The surface this nanobody covers on the bacterial flagellar protein FlgN is built from helices, with hydrophobic side chains lying among charged and polar ones. Every structure here is computed, and every verdict on binding is inferred from those models rather than measured.

The target's sequence: MQSTIDKAALNRLTHILTQEVSLCKKLFKLTTSAPPILASDNAEKITSLLGVLDTQATELKALSMTRMALMLEFARLLGIPVISSSGTAHLKLRKLADVVSEPFSTSFRNFSSELNQLARLIQSAQSDNAYIIHRARDYINATLRLLVSAQNSFGYSGELNQKNSVQLHTLA

The starting nanobody: QVQLQESGGGLVQAGGSLRLSCAASGSISSFNGVGWYRQAPGKQREFVAISISGDLFYAGSVKGRFTISRDNAKNTVYLQMNSLEPEDTAVYYCNVWRGDDQYWGQGTQVTVSA

Numbering runs sequentially along each chain, with no antibody scheme. Each round mutates the incumbent, the best nanobody so far, and is judged against it.

At the start, nanobody Asn32 in CDR1 hydrogen-bonds to target Asn110 and Ser113. In CDR3, Trp97 bonds to target Ser113 and lies against Gln117, to which Gln102 also bonds. Do N32S, W97E and Q102E together bring a predicted gain in affinity?

No, predicted affinity falls sharply, and the model finds no reliable placement for the nanobody. Disturbing so much of one polar patch may be the cause, but no single mutation can be blamed.

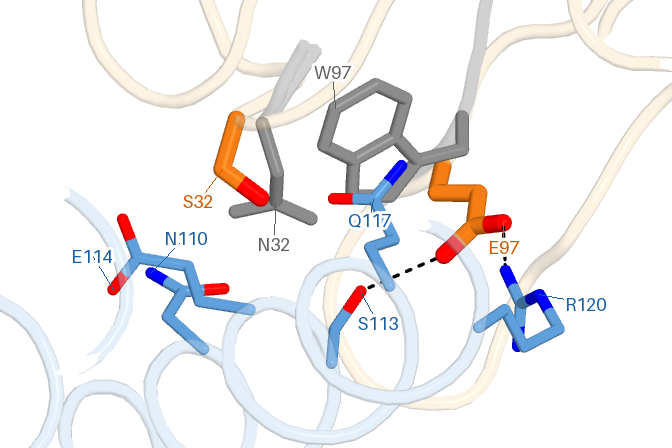
W97E and N32S near target Asn110, Ser113 and Gln117, with old side chains gray, new ones orange and target residues blue. The close-ups each come from a single predicted structure, whose polar contacts are dashed; the text goes by what most predictions agree on, which may be fewer bonds.

In CDR2, Ile50 rests on target Leu121 and Ser53 hydrogen-bonds to target Glu114, while CDR3's Gln102 bonds to Gln117. Is the I50V, S53E, Q102Y variant expected to bind worse?

Yes, far worse, with no convincing docked structure. Glu53 would bring a negative charge toward the target's Glu114, a plausible but unisolated cause.

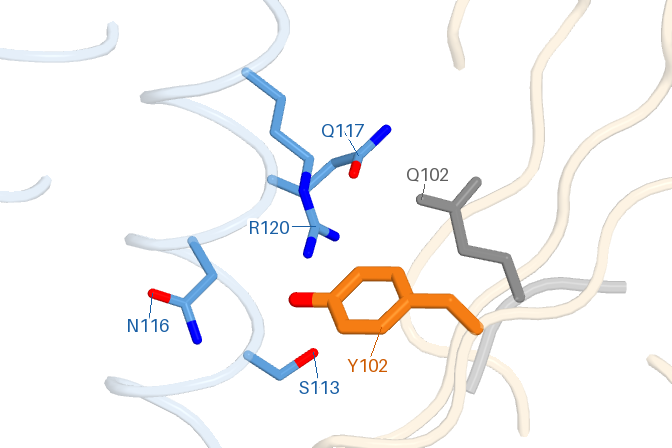
Q102Y near target Ser113, Gln117 and Arg120.

I50L reshapes the side chain on target Leu121, and W97H shrinks the ring that meets target Ser113 and Gln117. Keep or toss, on predicted binding?

Toss; predicted binding is much poorer and the pose uncertain. The contacts do not explain why this pair costs so much.

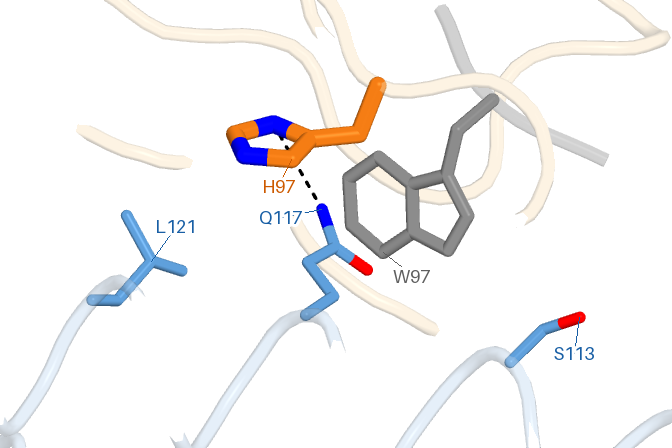
W97H near target Ser113, Gln117 and Leu121.

Consider L56A in CDR2 with R98K and G99P in CDR3. Leu56 only grazes target Lys29 and Arg98 grazes Ser113, while Gly99 hydrogen-bonds to Ser113 through its backbone. Does the set raise, lower or preserve predicted binding?

It lowers it greatly, leaving no dependable pose. Proline is a reasonable suspect, since it lacks a backbone NH and restricts a loop's shape.

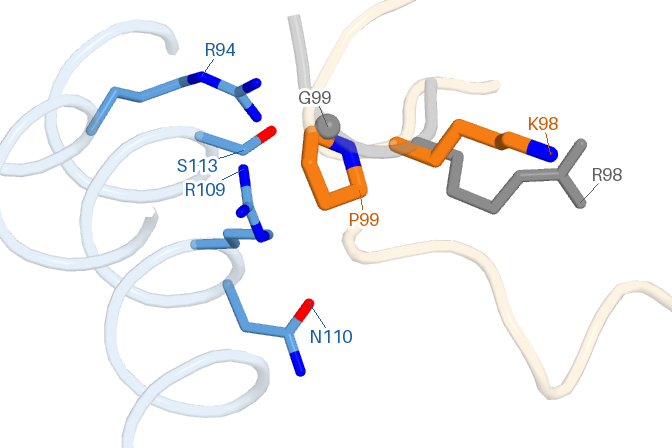
G99P and R98K near target Arg109, Asn110 and Ser113.

Ile50 contacts target Leu121, and Asp100 in CDR3 forms a salt bridge with target Arg94. Is I50Y with D100S a predicted upgrade over the incumbent?

No, it is a large downgrade, and the complex cannot be modelled with confidence. Tyrosine may crowd the hydrophobic contact, and serine cannot supply the charge; either could matter.

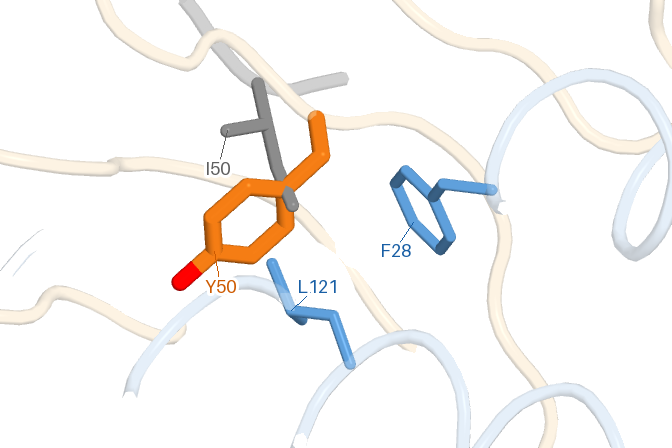
I50Y near target Phe28 and Leu121.

Ser53 bonds to target Glu114, its CDR2 neighbor Tyr58 brushes target Thr32, and the Gly99 backbone bonds to target Ser113. Do S53Y, Y58F and G99D increase predicted affinity?

No, they reduce it steeply, and no trustworthy pose emerges. Perhaps the larger residues at 53 and 99 do not fit where small ones approach the helix.

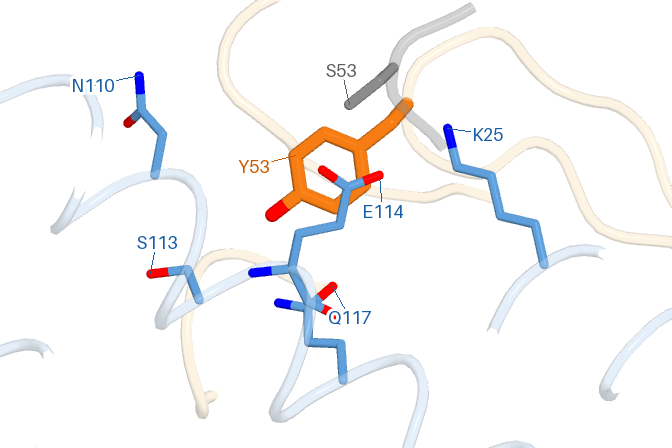
S53Y near target Lys25, Glu114 and Gln117.

D100Q alone replaces the aspartate paired with target Arg94 by a longer, neutral amide. Is this variant expected to bind worse?

Yes, much worse, with its placement unresolved. Because nothing else changes, the loss belongs to position 100 and suggests that the salt bridge helps anchor CDR3.

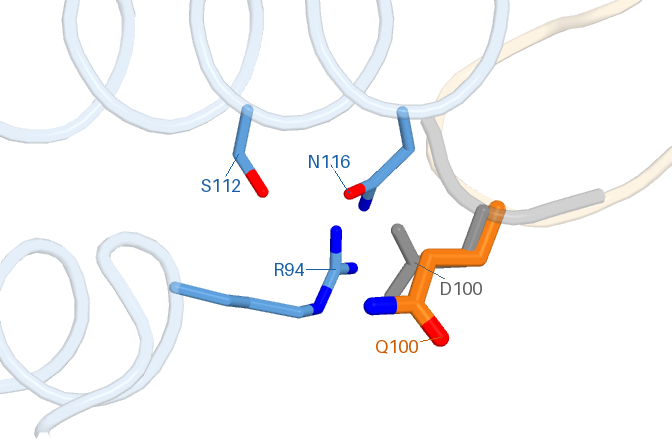
D100Q near target Arg94, Ser112 and Asn116.

Phe57 in CDR2 lies across target Lys25, Phe28 and Lys29; Trp97 meets target Ser113 and Gln117, and Gln102 bonds to Gln117. F57Y, W97D and Q102E: keep or toss, going by the prediction?

Toss; modelled binding worsens and the nanobody shifts. Tyr57 now touches target Phe28 and Leu118. Asp97 bonds to and packs against Gln117, and both new acids pair with target Arg120. However, the Asn32 bond to target Asn110 and the Ser53 bond to Glu114 disappear, while nanobody Asp55 loses its packing on Lys25 and nears the like-charged Glu114. The new salt bridges apparently cannot repay the displacement.

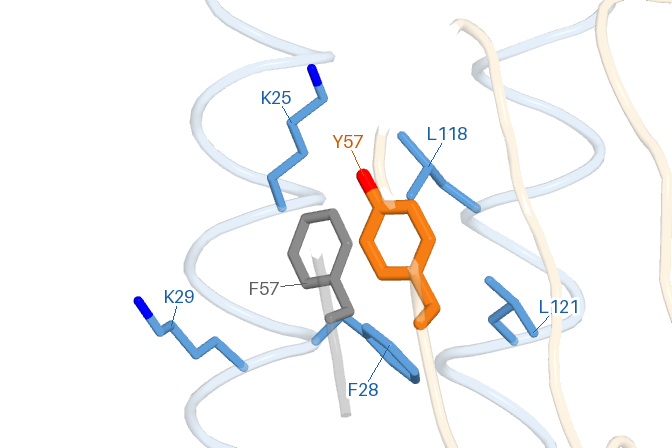
F57Y near target Lys25, Phe28, Lys29 and Leu118.

Consider S53N, F57W and G99D, which enlarge the residues meeting, respectively, target Glu114, the Lys25–Phe28–Lys29 patch and Ser113. Does predicted binding rise, fall or hold?

It falls a long way, with no credible pose. Crowding is plausible, though it could arise at any of these sites.

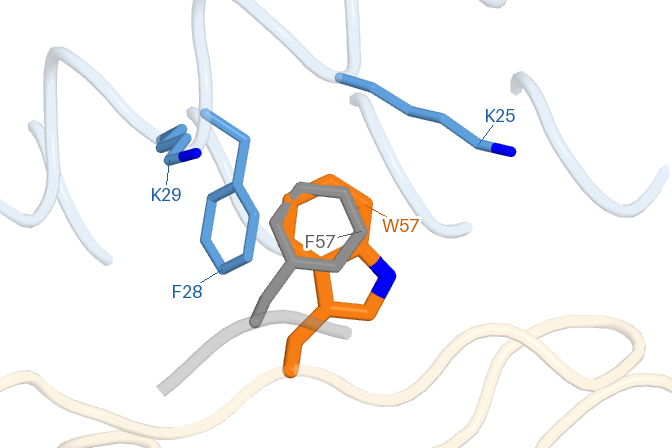
F57W near target Lys25, Phe28 and Lys29.

Ile52 in CDR2 sits against target Glu114 and Leu118. Is I52F a predicted upgrade?

No, it is a downgrade. The ring keeps those neighbors and also reaches target Lys25 and Gln117, but nanobody Asn32 loses its bond to Asn110. The added bulk may nudge the rest of the interface out of position.

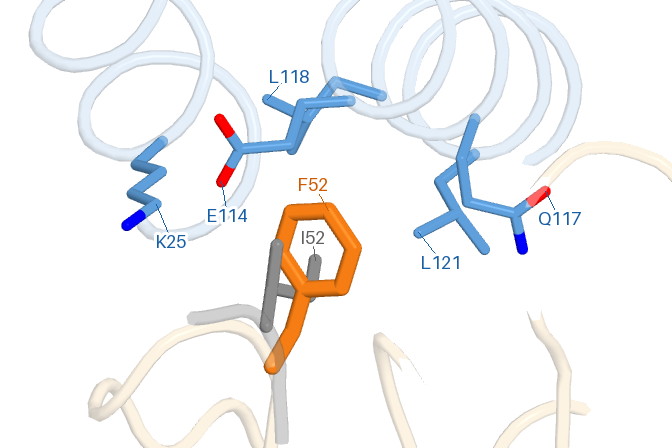
I52F among target Lys25, Glu114, Gln117 and Leu118.

I50L and F57L put leucines where Ile50 meets target Leu121 and Phe57 meets target Lys25, Phe28 and Lys29. Does the pair bring a predicted gain in affinity?

Yes, predicted affinity improves, and this becomes the incumbent. Leu50 only skims Leu121, and Leu57 retains Phe28 and Lys29. Nanobody Asp55 gains a salt bridge to Lys29, the Ser53 backbone bonds to Lys25, and Asn32 packs against target Asn110, although Gln102 releases Gln117. A smaller residue at 57 may let CDR2 settle closer, but the two mutations are not tested separately.

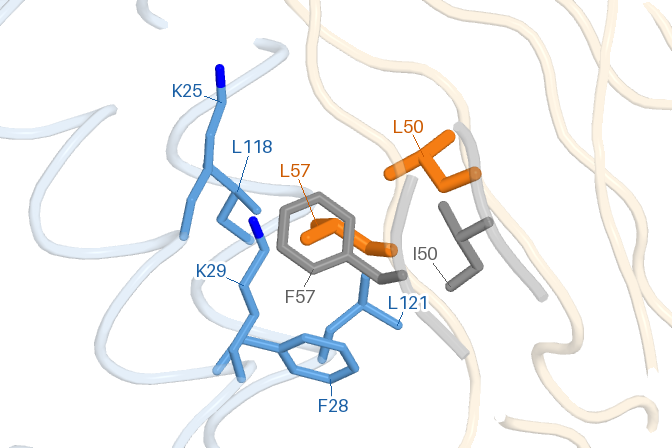
F57L and I50L near target Lys25, Phe28, Lys29 and Leu121.

L57G removes the side chain now resting on target Phe28 and Lys29. Is the variant expected to bind worse?

Yes, far worse, and the docking becomes unreliable. Position 57 seems to need some hydrophobic bulk, and glycine may also loosen the loop.

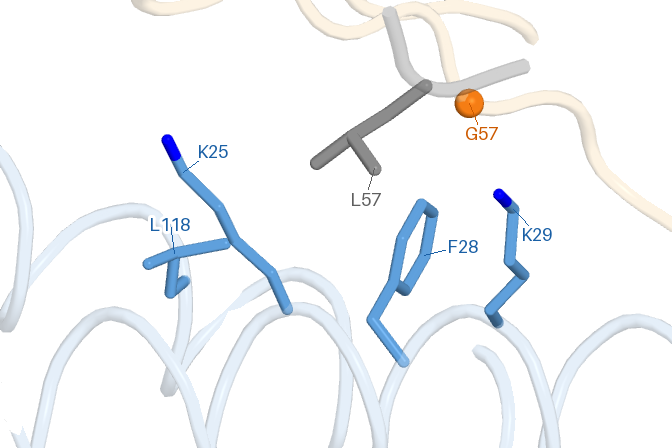
L57G near target Lys25, Phe28 and Lys29.

Trp97 still bonds to target Ser113 and lies against Gln117. W97H alone: keep or toss, on predicted binding?

Keep; predicted binding improves, giving a new incumbent. His97 stays against Gln117 without the Ser113 bond, and nanobody Ile52 also reaches Gln117. Asn32 loses its packing on target Asn110, and Ser53 its bond to Glu114, so the contacts do not readily explain the gain. Leu50 and His97 fared badly together in round 3, when position 57 held phenylalanine, which suggests that their value depends on Leu57.

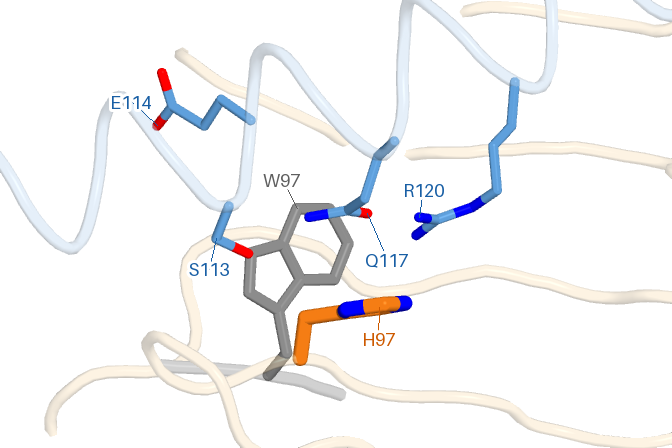
W97H near target Ser113, Glu114 and Gln117.

Consider I52L, Y58S and D100Y. Ile52 touches target Glu114 and Gln117, Tyr58 lightly meets Phe28 and Thr32, and Asp100 packs and pairs with Arg94. Do they raise, lower or preserve predicted binding?

They lower it severely, and the model cannot settle on a pose. The lost charge probably contributes, though the CDR2 mutations may too.

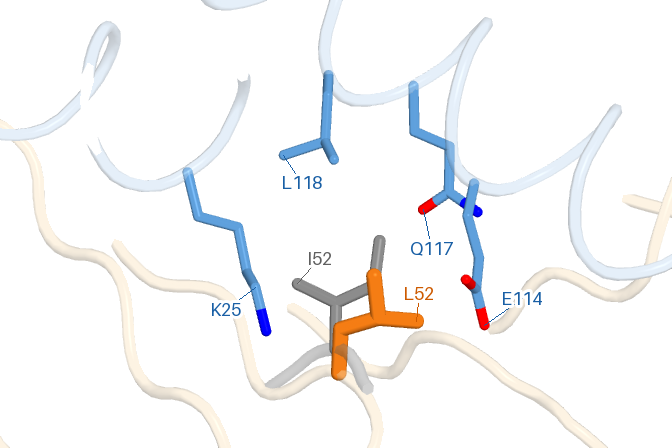
I52L, overlaid on the incumbent's pose, near target Glu114, Gln117 and Leu118.

Y58K, H97Y and D100A alter the light contact with target Phe28 and Thr32, the ring on Gln117 and the salt bridge to Arg94. Is this a predicted upgrade over the incumbent?

No, it is a major downgrade without a secure pose. Losing Asp100 is again a suspect, but the three effects cannot be separated.

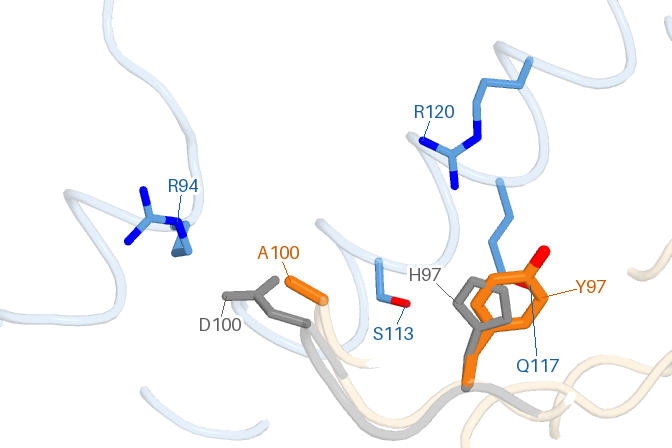
H97Y and D100A, overlaid on the incumbent's pose, near target Arg94, Ser113 and Gln117.

Val34 in CDR1 makes no lasting contact with the target. Is V34L predicted to be a gain-of-affinity mutation?

No, predicted affinity is about the same, and the incumbent stays. Leu34 makes no lasting contact either, which probably explains the indifference.

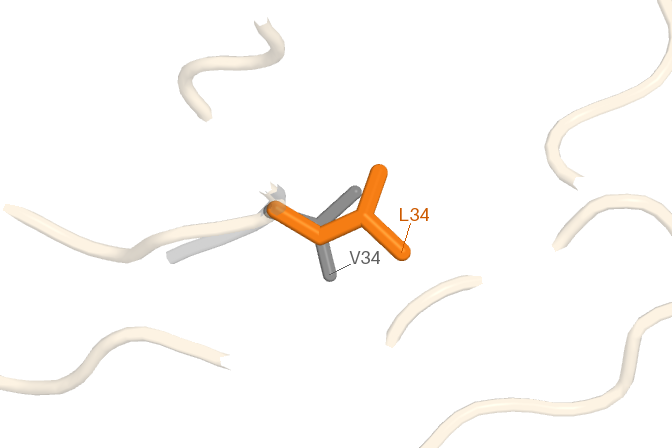
V34L, with no target residue close enough to be drawn.

D100Y by itself puts an aromatic ring in place of the acid that packs and pairs with target Arg94. Is the variant expected to bind worse?

Yes, worse. Tyr100 lies against target Arg94 and Arg109 and hydrogen-bonds to the Arg94 backbone. Nanobody Ser53 regains Glu114, Asn32 trades its bond to Asn110 for packing, and Ile52 leaves Gln117. Ring packing seems only a partial substitute for charge beside these arginines.

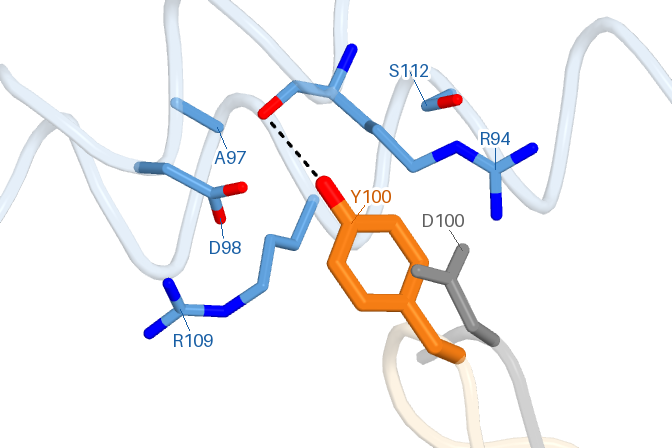
D100Y near target Arg94, Arg109 and Ser112.

Gly33 in CDR1 just reaches target Gln117, Leu56 grazes target Lys29, and Gln102 now has no stable partner. G33S, L56F and Q102E: keep or toss, on predicted binding?

Keep; modelled binding improves, and all three are carried forward. Ser33 hydrogen-bonds to Gln117, while Phe56 remains marginal and Glu102 stays unengaged. Nanobody Ser53 packs on target Lys25 and recovers its Glu114 bond, and Asn32 exchanges a bond to Asn110 for packing. The new hydroxyl is the most direct explanation, though no variant isolates it.

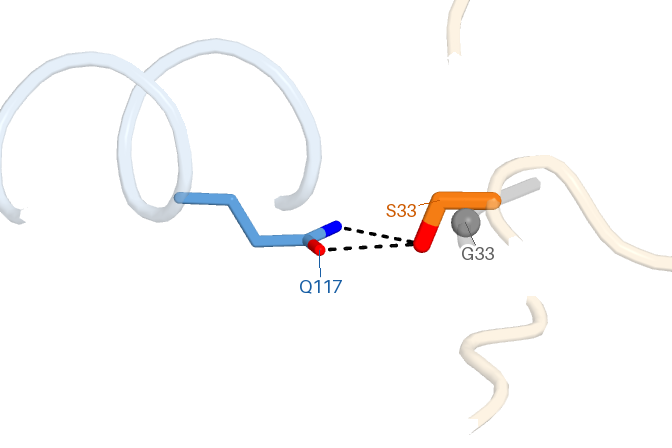
G33S beside target Gln117.

This last incumbent is the best design overall. It carries G33S, I50L, L56F, F57L, W97H and Q102E, has a confidently modelled interface, and is predicted to bind far better than the start.

Its sequence: QVQLQESGGGLVQAGGSLRLSCAASGSISSFNSVGWYRQAPGKQREFVALSISGDFLYAGSVKGRFTISRDNAKNTVYLQMNSLEPEDTAVYYCNVHRGDDEYWGQGTQVTVSA

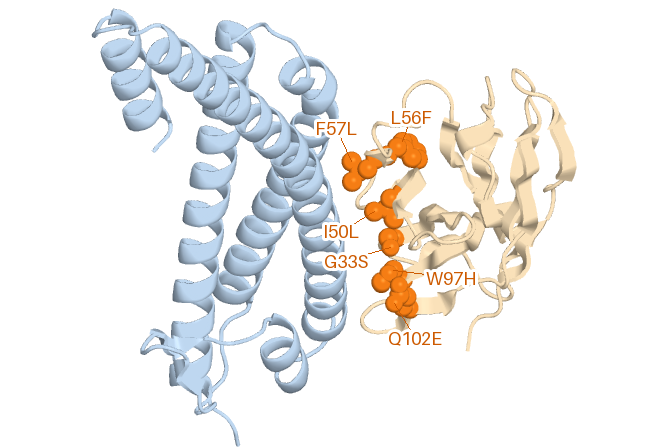
The whole final complex, with the target pale blue, the nanobody pale orange and side chains that differ from the start as orange spheres.

The predictions favor a binder that covers FlgN's hydrophobic patch and meets the charges on either side. In the final model, framework Phe47 rests on target Phe28 and Leu121, and Leu57 lies across Lys25, Phe28 and Lys29. Nanobody Asp55 pairs with those lysines, and Asp100 with target Arg94 and Arg109. Positions 47 and 55 are never mutated, so their roles rest on the structures alone; single mutations support a hydrophobic side chain at 57 and an acid at 100.

Along the target's polar stretch from Asn110 to Gln117, the models favor compact hydrogen-bonding residues. Nanobody Asn32 and the Gly99 backbone engage Asn110 and Ser113, Ser33 bonds to Gln117, and Ser53 bonds to Glu114, against which Ile52 packs. With Leu57 present, histidine is preferred to tryptophan at 97, and in the final model it bonds to Ser113 and rests on Gln117.

The predictions argue against neutralizing Asp100, stripping position 57 to glycine or putting phenylalanine at 52. Larger residues at 53 and 99 also merit caution, although they appear only in combinations. Extra contacts are no guarantee of better predicted binding here, and a mutation is best judged alongside the residues it will actually sit with.